# Designing a nanobody against a Bacillota cobalt transporter

The starting design is a 119-residue nanobody lying across the helices of a cobalt transporter from Bacillota, whose sequence here may cover only one domain. All structures and outcomes below are computed rather than measured, and real binding may differ.

Target sequence: MHDDHTHIHEHEHTHDHCSCGEKQAQSSDENLALLNYMLEHNRHHGEDLHELYHSLESAGKAGEAKLVAEAIHYYDHGNEKLAEALKLLGGK

Starting nanobody: QVQLVESGGGLVQAGGSLRLSCGASGTTFSSYVAGWYRQASGKQRELVASIDIYGSTIYADSVKGRFTISRDNAKNTVYLQMNSLKPEDTAVYYCKAWRYRSRGLDEYWGQGTQVTVSS

Predicted structure:
Amino acid sequence: MHDDHTHIHEHEHTHDHCSCGEKQAQSSDENLALLNYMLEHNRHHGEDLHELYHSLESAGKAGEAKLVAEAIHYYDHGNEKLAEALKLLGGK
Amino acid sequence: QVQLVESGGGLVQAGGSLRLSCGASGTTFSSYVAGWYRQASGKQRELVASIDIYGSTIYADSVKGRFTISRDNAKNTVYLQMNSLKPEDTAVYYCKAWRYRSRGLDEYWGQGTQVTVSS
């Protein structure tokens, strides 16, 4: 019983569904969701990088470990910037 | 409550040296990335140096070879050794600590210490 999808368009006065407002809210929500996703993904990636650092150190690969530590350091700066952007968008 | 307190600023002649200290209370510095930022009058605050939990360091190009960041986790303190100072290094210097963990960005700023380099 889904005949109402052919006639639901007669609900012409639901201005709460203004496409301008919904598009702006959806676009803002989409950017907020993307930043949250990227930061959460970066957090998990960072855990793997920390594990790699320790594995390389344990294997006596000091030069390689140093480069991984440097990469982690740049990730930390990148994540700080993304978190600041998230905060400005009204996120946590 | 976490607080970062800078010290060691002051007036110095060009070519001189200063050592800034940043002590933390209310948390342990060892799990944070620590950094020094500076803000000259009329300019945006800029990264000077940072040091991560493994001792990796990053420096602004303008200070490479003259400034050294270090940390002493036993004293819960981060240092900035500033050598061969130039008038262009005149600014308020701020300590920052941050980490990104499951709870999101955890960050703190100090109140700042003035460094003035006279020609």

Numbering runs sequentially along each chain and follows no antibody scheme. The nanobody's CDR2 loop gathers around the target's H73 and reaches across to its H50. CDR3 lies along the target from D76 to A83 and extends to its L39 and R43. Between the loops, the binder's V33 rests on the target's D76, and its framework residue L47 on the target's H77.

Each candidate is made by editing the current lead, the best design so far, and is compared with it.

## The two loops on the helical face

If the first candidate introduces I53V in CDR2, does predicted binding go down? No, it holds about steady. The binder's I53 only grazes the target's H50, and the shorter valine makes no lasting contact, so there seems to be little to lose. The starting design remains the current lead.

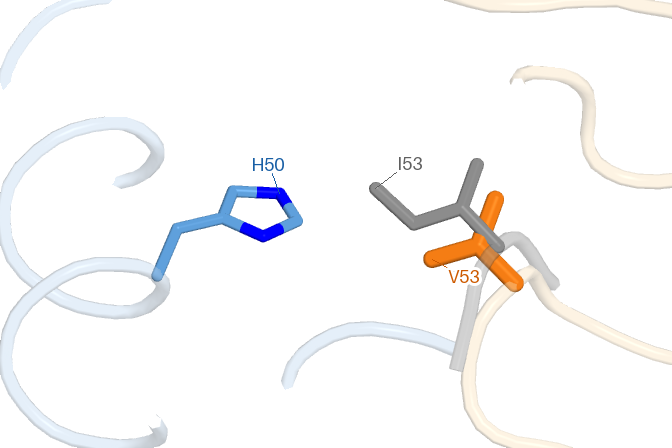
I53V near the target's H50, with the old side chain in gray, the new one in orange and target residues in blue. Only one of the repeated predictions is pictured each time, with dashes for its possible hydrogen bonds; the description keeps to bonds found in a majority of the models.

Is the modelled complex favoured or disfavoured by I51L, Y54N and S56A together in CDR2? Strongly disfavoured, and the edits are dropped. The binder's I51 hardly reaches the target's H73, but its Y54 hydrogen-bonds to the target's H50 and H54 and lies against both, along with Y53 and A69. The binder's S56 touches the target's E70 and hydrogen-bonds to H73 through both backbone and side chain. With the ring and both hydroxyls gone, no reliable pose emerges, though no single edit can be blamed.

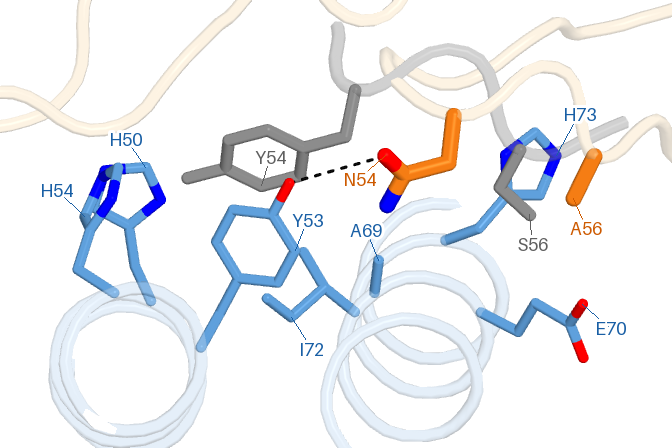
Y54N and S56A with the target's H50, Y53, H54, A69, E70 and H73.

What is the predicted effect on binding of Y100F in CDR3? Negative, and heavily so. The binder's Y100 sits against the target's L39, R43, N79 and A83, while the phenylalanine version cannot be placed with confidence. Only a hydroxyl is removed, and it has no evident hydrogen bond to the target, so the contacts do not explain the loss. Tyrosine stays.

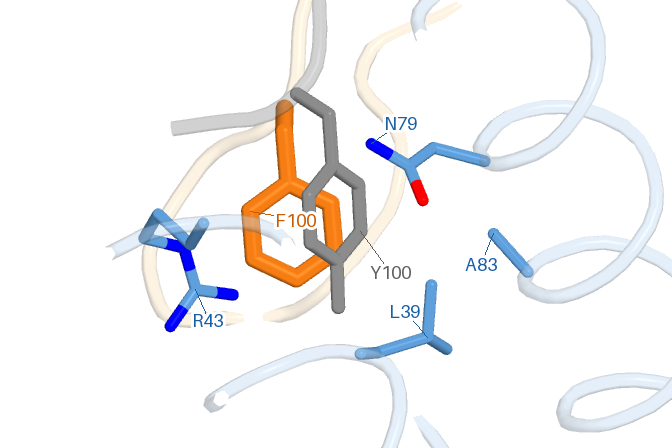
Y100F laid onto the earlier design's pose, with the target's L39, R43, N79 and A83.

Is predicted binding tighter, looser or the same with E107H in CDR3? About the same. The binder's E107 lies near the like charges of the target's E80 and E84, whereas histidine just brushes E84. Removing that apparent repulsion brings no clear gain, and the edit is not kept.

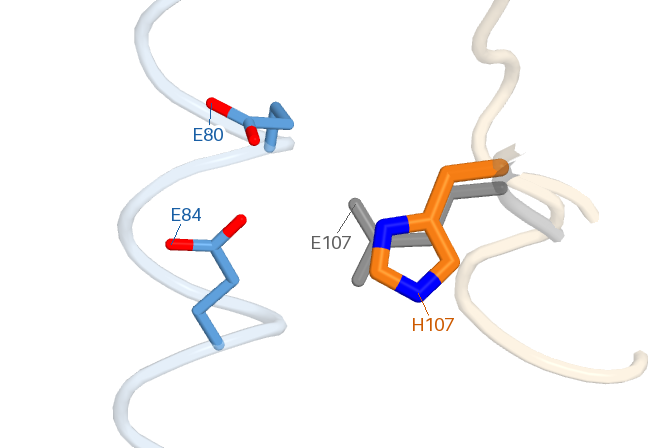
E107H beside the target's E80 and E84.

With V33P in CDR1, Y54E in CDR2 and Y100A in CDR3, does expected binding fall? Yes, steeply, and the current lead stands. Proline constrains the backbone where the binder meets the target's D76, glutamate replaces the ring against the target's H50, and alanine leaves little to reach its L39 and R43. Any of these could explain why the candidate has no dependable pose.

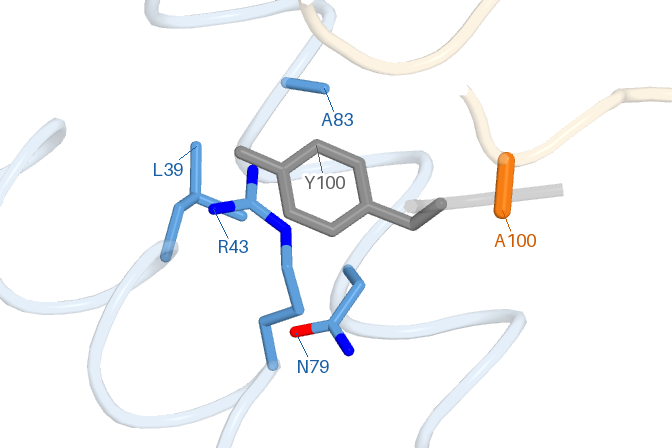
Y100A laid onto the earlier design's pose, with the target's L39, R43, N79 and A83.

## CDR2 between the target's H50 and H73

Does D52Y favour or disfavour the predicted complex? It disfavours it sharply and is discarded. The binder's D52 rests against the target's H73, close to the like charge of its D76. Tyrosine removes the charge but leaves the binding mode unresolved, perhaps because the ring is too bulky for this spot.

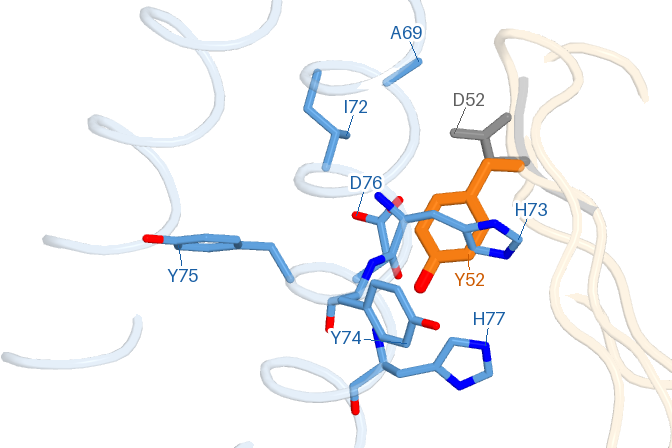
D52Y laid onto the earlier design's pose, with the target's A69, I72, H73 and D76.

How does Y54P affect computed binding? Negatively, by a wide margin. Proline can neither reproduce the tyrosine's hydrogen bonds to the target's H50 and H54 nor cover its Y53 and A69, and it may also bend CDR2. No convincing pose is found, and the edit is set aside.

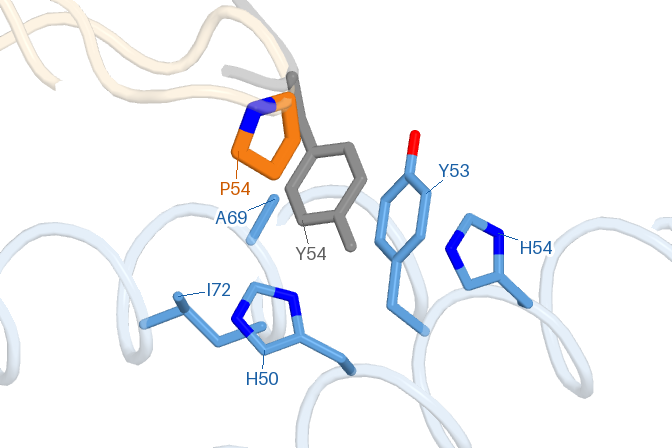
Y54P laid onto the earlier design's pose, with the target's H50, Y53, H54, A69 and I72.

What is the verdict on Y54Q: tighter, looser or the same predicted binding? Much looser, so tyrosine stays. Glutamine could in principle hydrogen-bond to the target's histidines, yet the complex again becomes uncertain. Polarity alone seems insufficient, and the broad aromatic face against the target's H50 and Y53 probably matters.

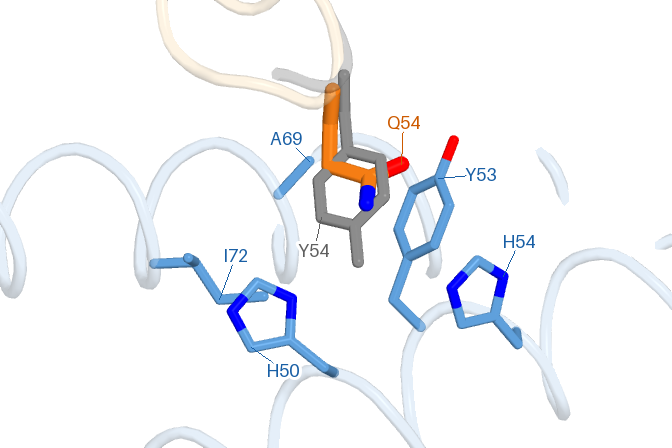
Y54Q laid onto the earlier design's pose, with the target's H50, Y53, H54, A69 and I72.

## The helix from the target's E70 to E84

If W98F goes into CDR3, does predicted binding go down? No, it goes up. The binder's W98 donates a hydrogen bond to the backbone of the target's D76 and leans on its H77 and E80. Phenylalanine gives up that bond but lies against all three residues, suggesting that the smaller ring fits the helix better. This candidate becomes the current lead.

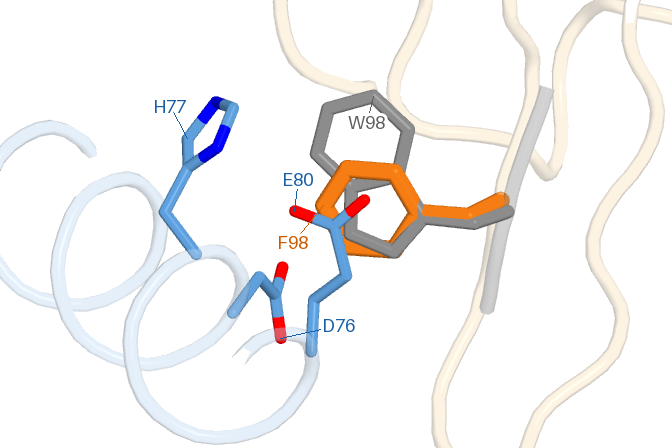
W98F against the target's D76, H77 and E80.

Is complex formation expected to be favoured or disfavoured by S56K in CDR2? Heavily disfavoured, and serine is retained. Lysine might seem a good partner for the target's E70, but it yields no trustworthy pose. The binder's small S56 hydrogen-bonds twice to the target's H73, an arrangement that a long side chain may disrupt.

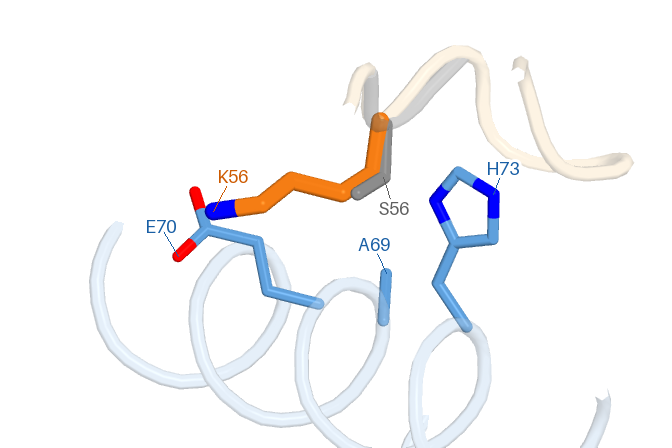
S56K laid onto the earlier design's pose, with the target's A69, E70 and H73.

What verdict describes the predicted effect of S50N in CDR2 with F98E and L105Y in CDR3? Negative, and the drop is large. In the current lead, S50 hydrogen-bonds to the target's H73 and H77, F98 covers its D76, H77 and E80, and L105 touches its A83. The candidate has no secure pose and is dropped. Placing glutamate between two target acids is a plausible cause, but the two enlarged side chains may contribute.

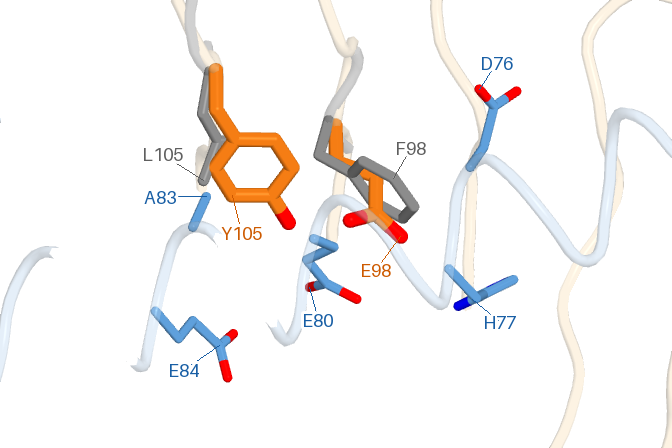
F98E and L105Y laid onto the earlier design's pose, with the target's D76, H77, E80, A83 and E84.

Do S50I, F98Y and Y100R together make modelled binding tighter, looser or the same? Far looser, and none is carried forward. Isoleucine cannot make serine's bonds to the target's H73 and H77, tyrosine adds a hydroxyl near its D76 and E80, and arginine brings positive charge toward its R43. With three edits and no credible pose, the cause stays open.

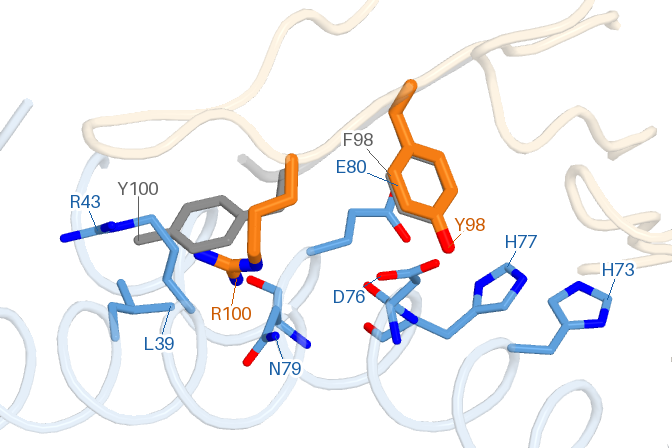
Y100R and F98Y laid onto the earlier design's pose, with the target's L39, R43, D76, H77, N79 and E80.

## CDR2 beside the target's A69

If Y54Q is introduced with F98 now in place, does predicted binding drop? Yes, severely. In the current lead, Y54 hydrogen-bonds to the target's H50 and nestles against H50, Y53, A69 and I72. Glutamine again leaves the placement in doubt and is rejected, so the preference for tyrosine appears to hold in both backgrounds.

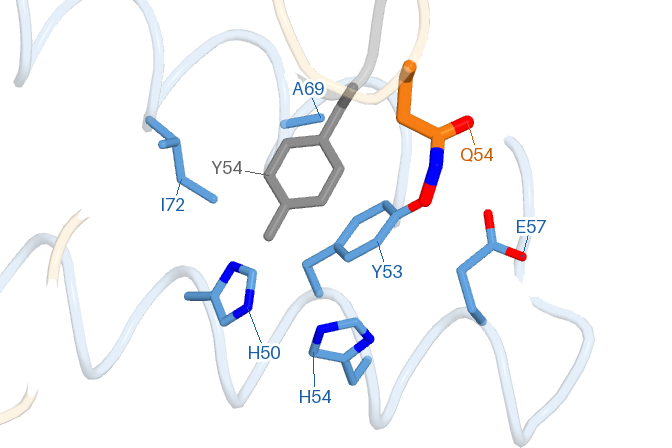
Y54Q with the target's H50, Y53, H54, E57, A69 and I72.

Is the computed complex favoured or disfavoured by D52N? Favoured, and this candidate becomes the current lead. Asparagine keeps the contact with the target's H73 and adds a hydrogen bond to the backbone of its A69. The amide is about the size of aspartate but can donate a hydrogen bond, which likely explains the gain without the bulk of a tyrosine.

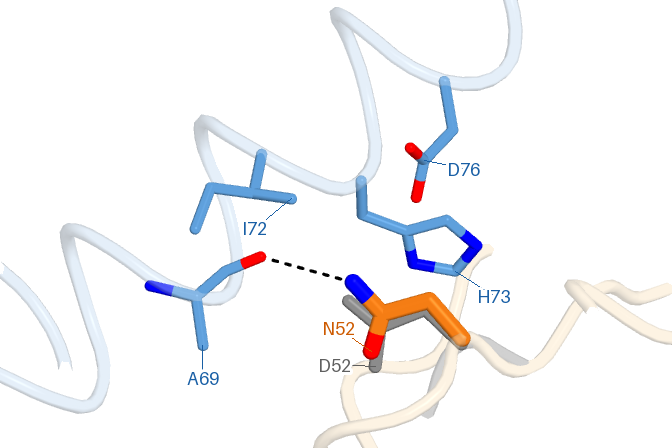
D52N with the target's A69, I72, H73 and D76.

## The edges of the interface

What is the expected effect on binding of I58L in CDR2 with Y100L and R103G in CDR3? Positive, and all three enter the current lead. The binder's L58 meets the target's H73 and Y74, as isoleucine does. Its L100 keeps the target's L39 and R43, trading A83 for N42 and N79. Its G103 skims the target's E40, where arginine has no lasting contact.

Elsewhere, the binder's Y37 gains a hydrogen bond to the target's E80, and its E107 moves away from E80 and forms a salt bridge with the target's K87. The binder's Y54 loses touch with the target's H54, and its K96 loses a salt bridge to E84. This suggests a small resettling of the interface, for which no single edit can take credit. It also shows that position 100 need not be aromatic in this setting.

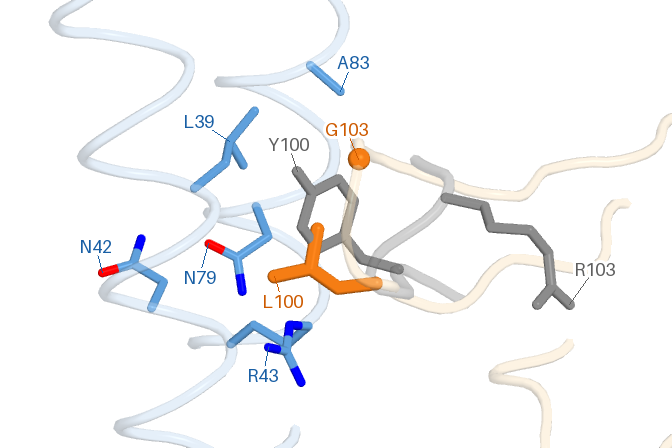
Y100L and R103G with the target's L39, N42, R43, N79 and A83.

With F29L in CDR1, is predicted binding tighter, looser or the same? Essentially the same, so the edit is not kept. Neither side chain steadily touches the target. The binder's S50 picks up a packing contact with the target's H77, with no evident benefit.

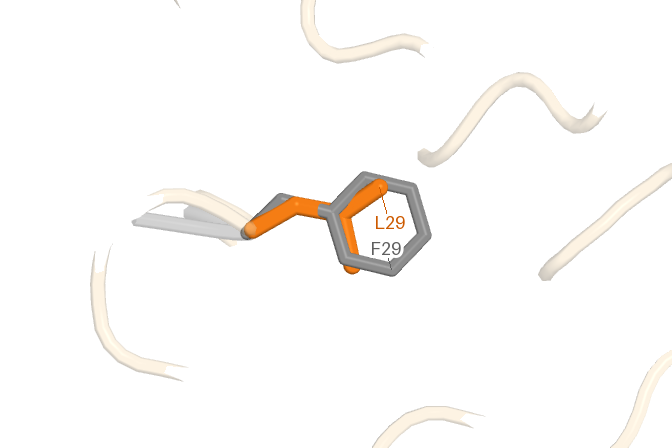
F29L, with no target residue close enough to be drawn.

## What this target wants from a binder

The best design overall carries D52N, I58L, W98F, Y100L and R103G. Its interface is confidently modelled, and it is predicted to bind far better than the starting design.

Final nanobody: QVQLVESGGGLVQAGGSLRLSCGASGTTFSSYVAGWYRQASGKQRELVASINIYGSTLYADSVKGRFTISRDNAKNTVYLQMNSLKPEDTAVYYCKAFRLRSGGLDEYWGQGTQVTVSS

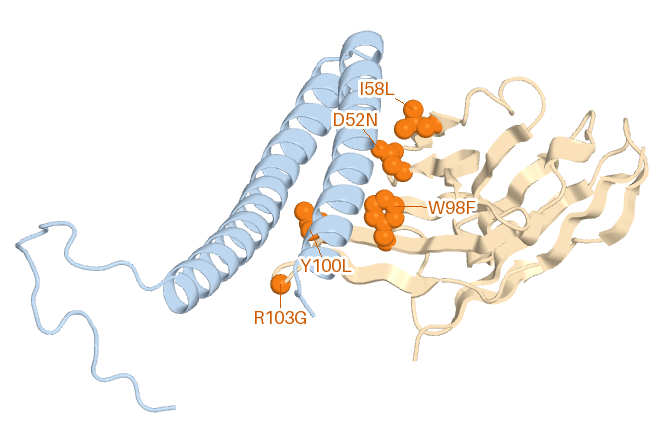
The whole final complex, with the target in pale blue, the binder in pale orange and the side chains that differ from the start as orange spheres.

In CDR2, the predictions favour tyrosine at binder position 54, against the target's H50, Y53, A69 and I72. Around the target's H73 they favour compact polar residues: asparagine at 52 and serines at 50 and 56, though position 50 is only ever edited in combination. Leucine at 58 covers the target's H73 and Y74.

In CDR3, they favour phenylalanine over tryptophan at 98, across the target's D76, H77 and E80. Leucine at 100 suits the patch around the target's L39 and R43, at least alongside L58 and G103. The binder's K96 and Y37 engage the target's E80, and its E107 pairs with the target's K87.

The predictions argue against proline or glutamine at 54, a large ring at 52, lysine at 56 and, in the starting background, phenylalanine at 100. Conservative edits at 29 and 53, which have little or no contact with the target, are expected to make little difference.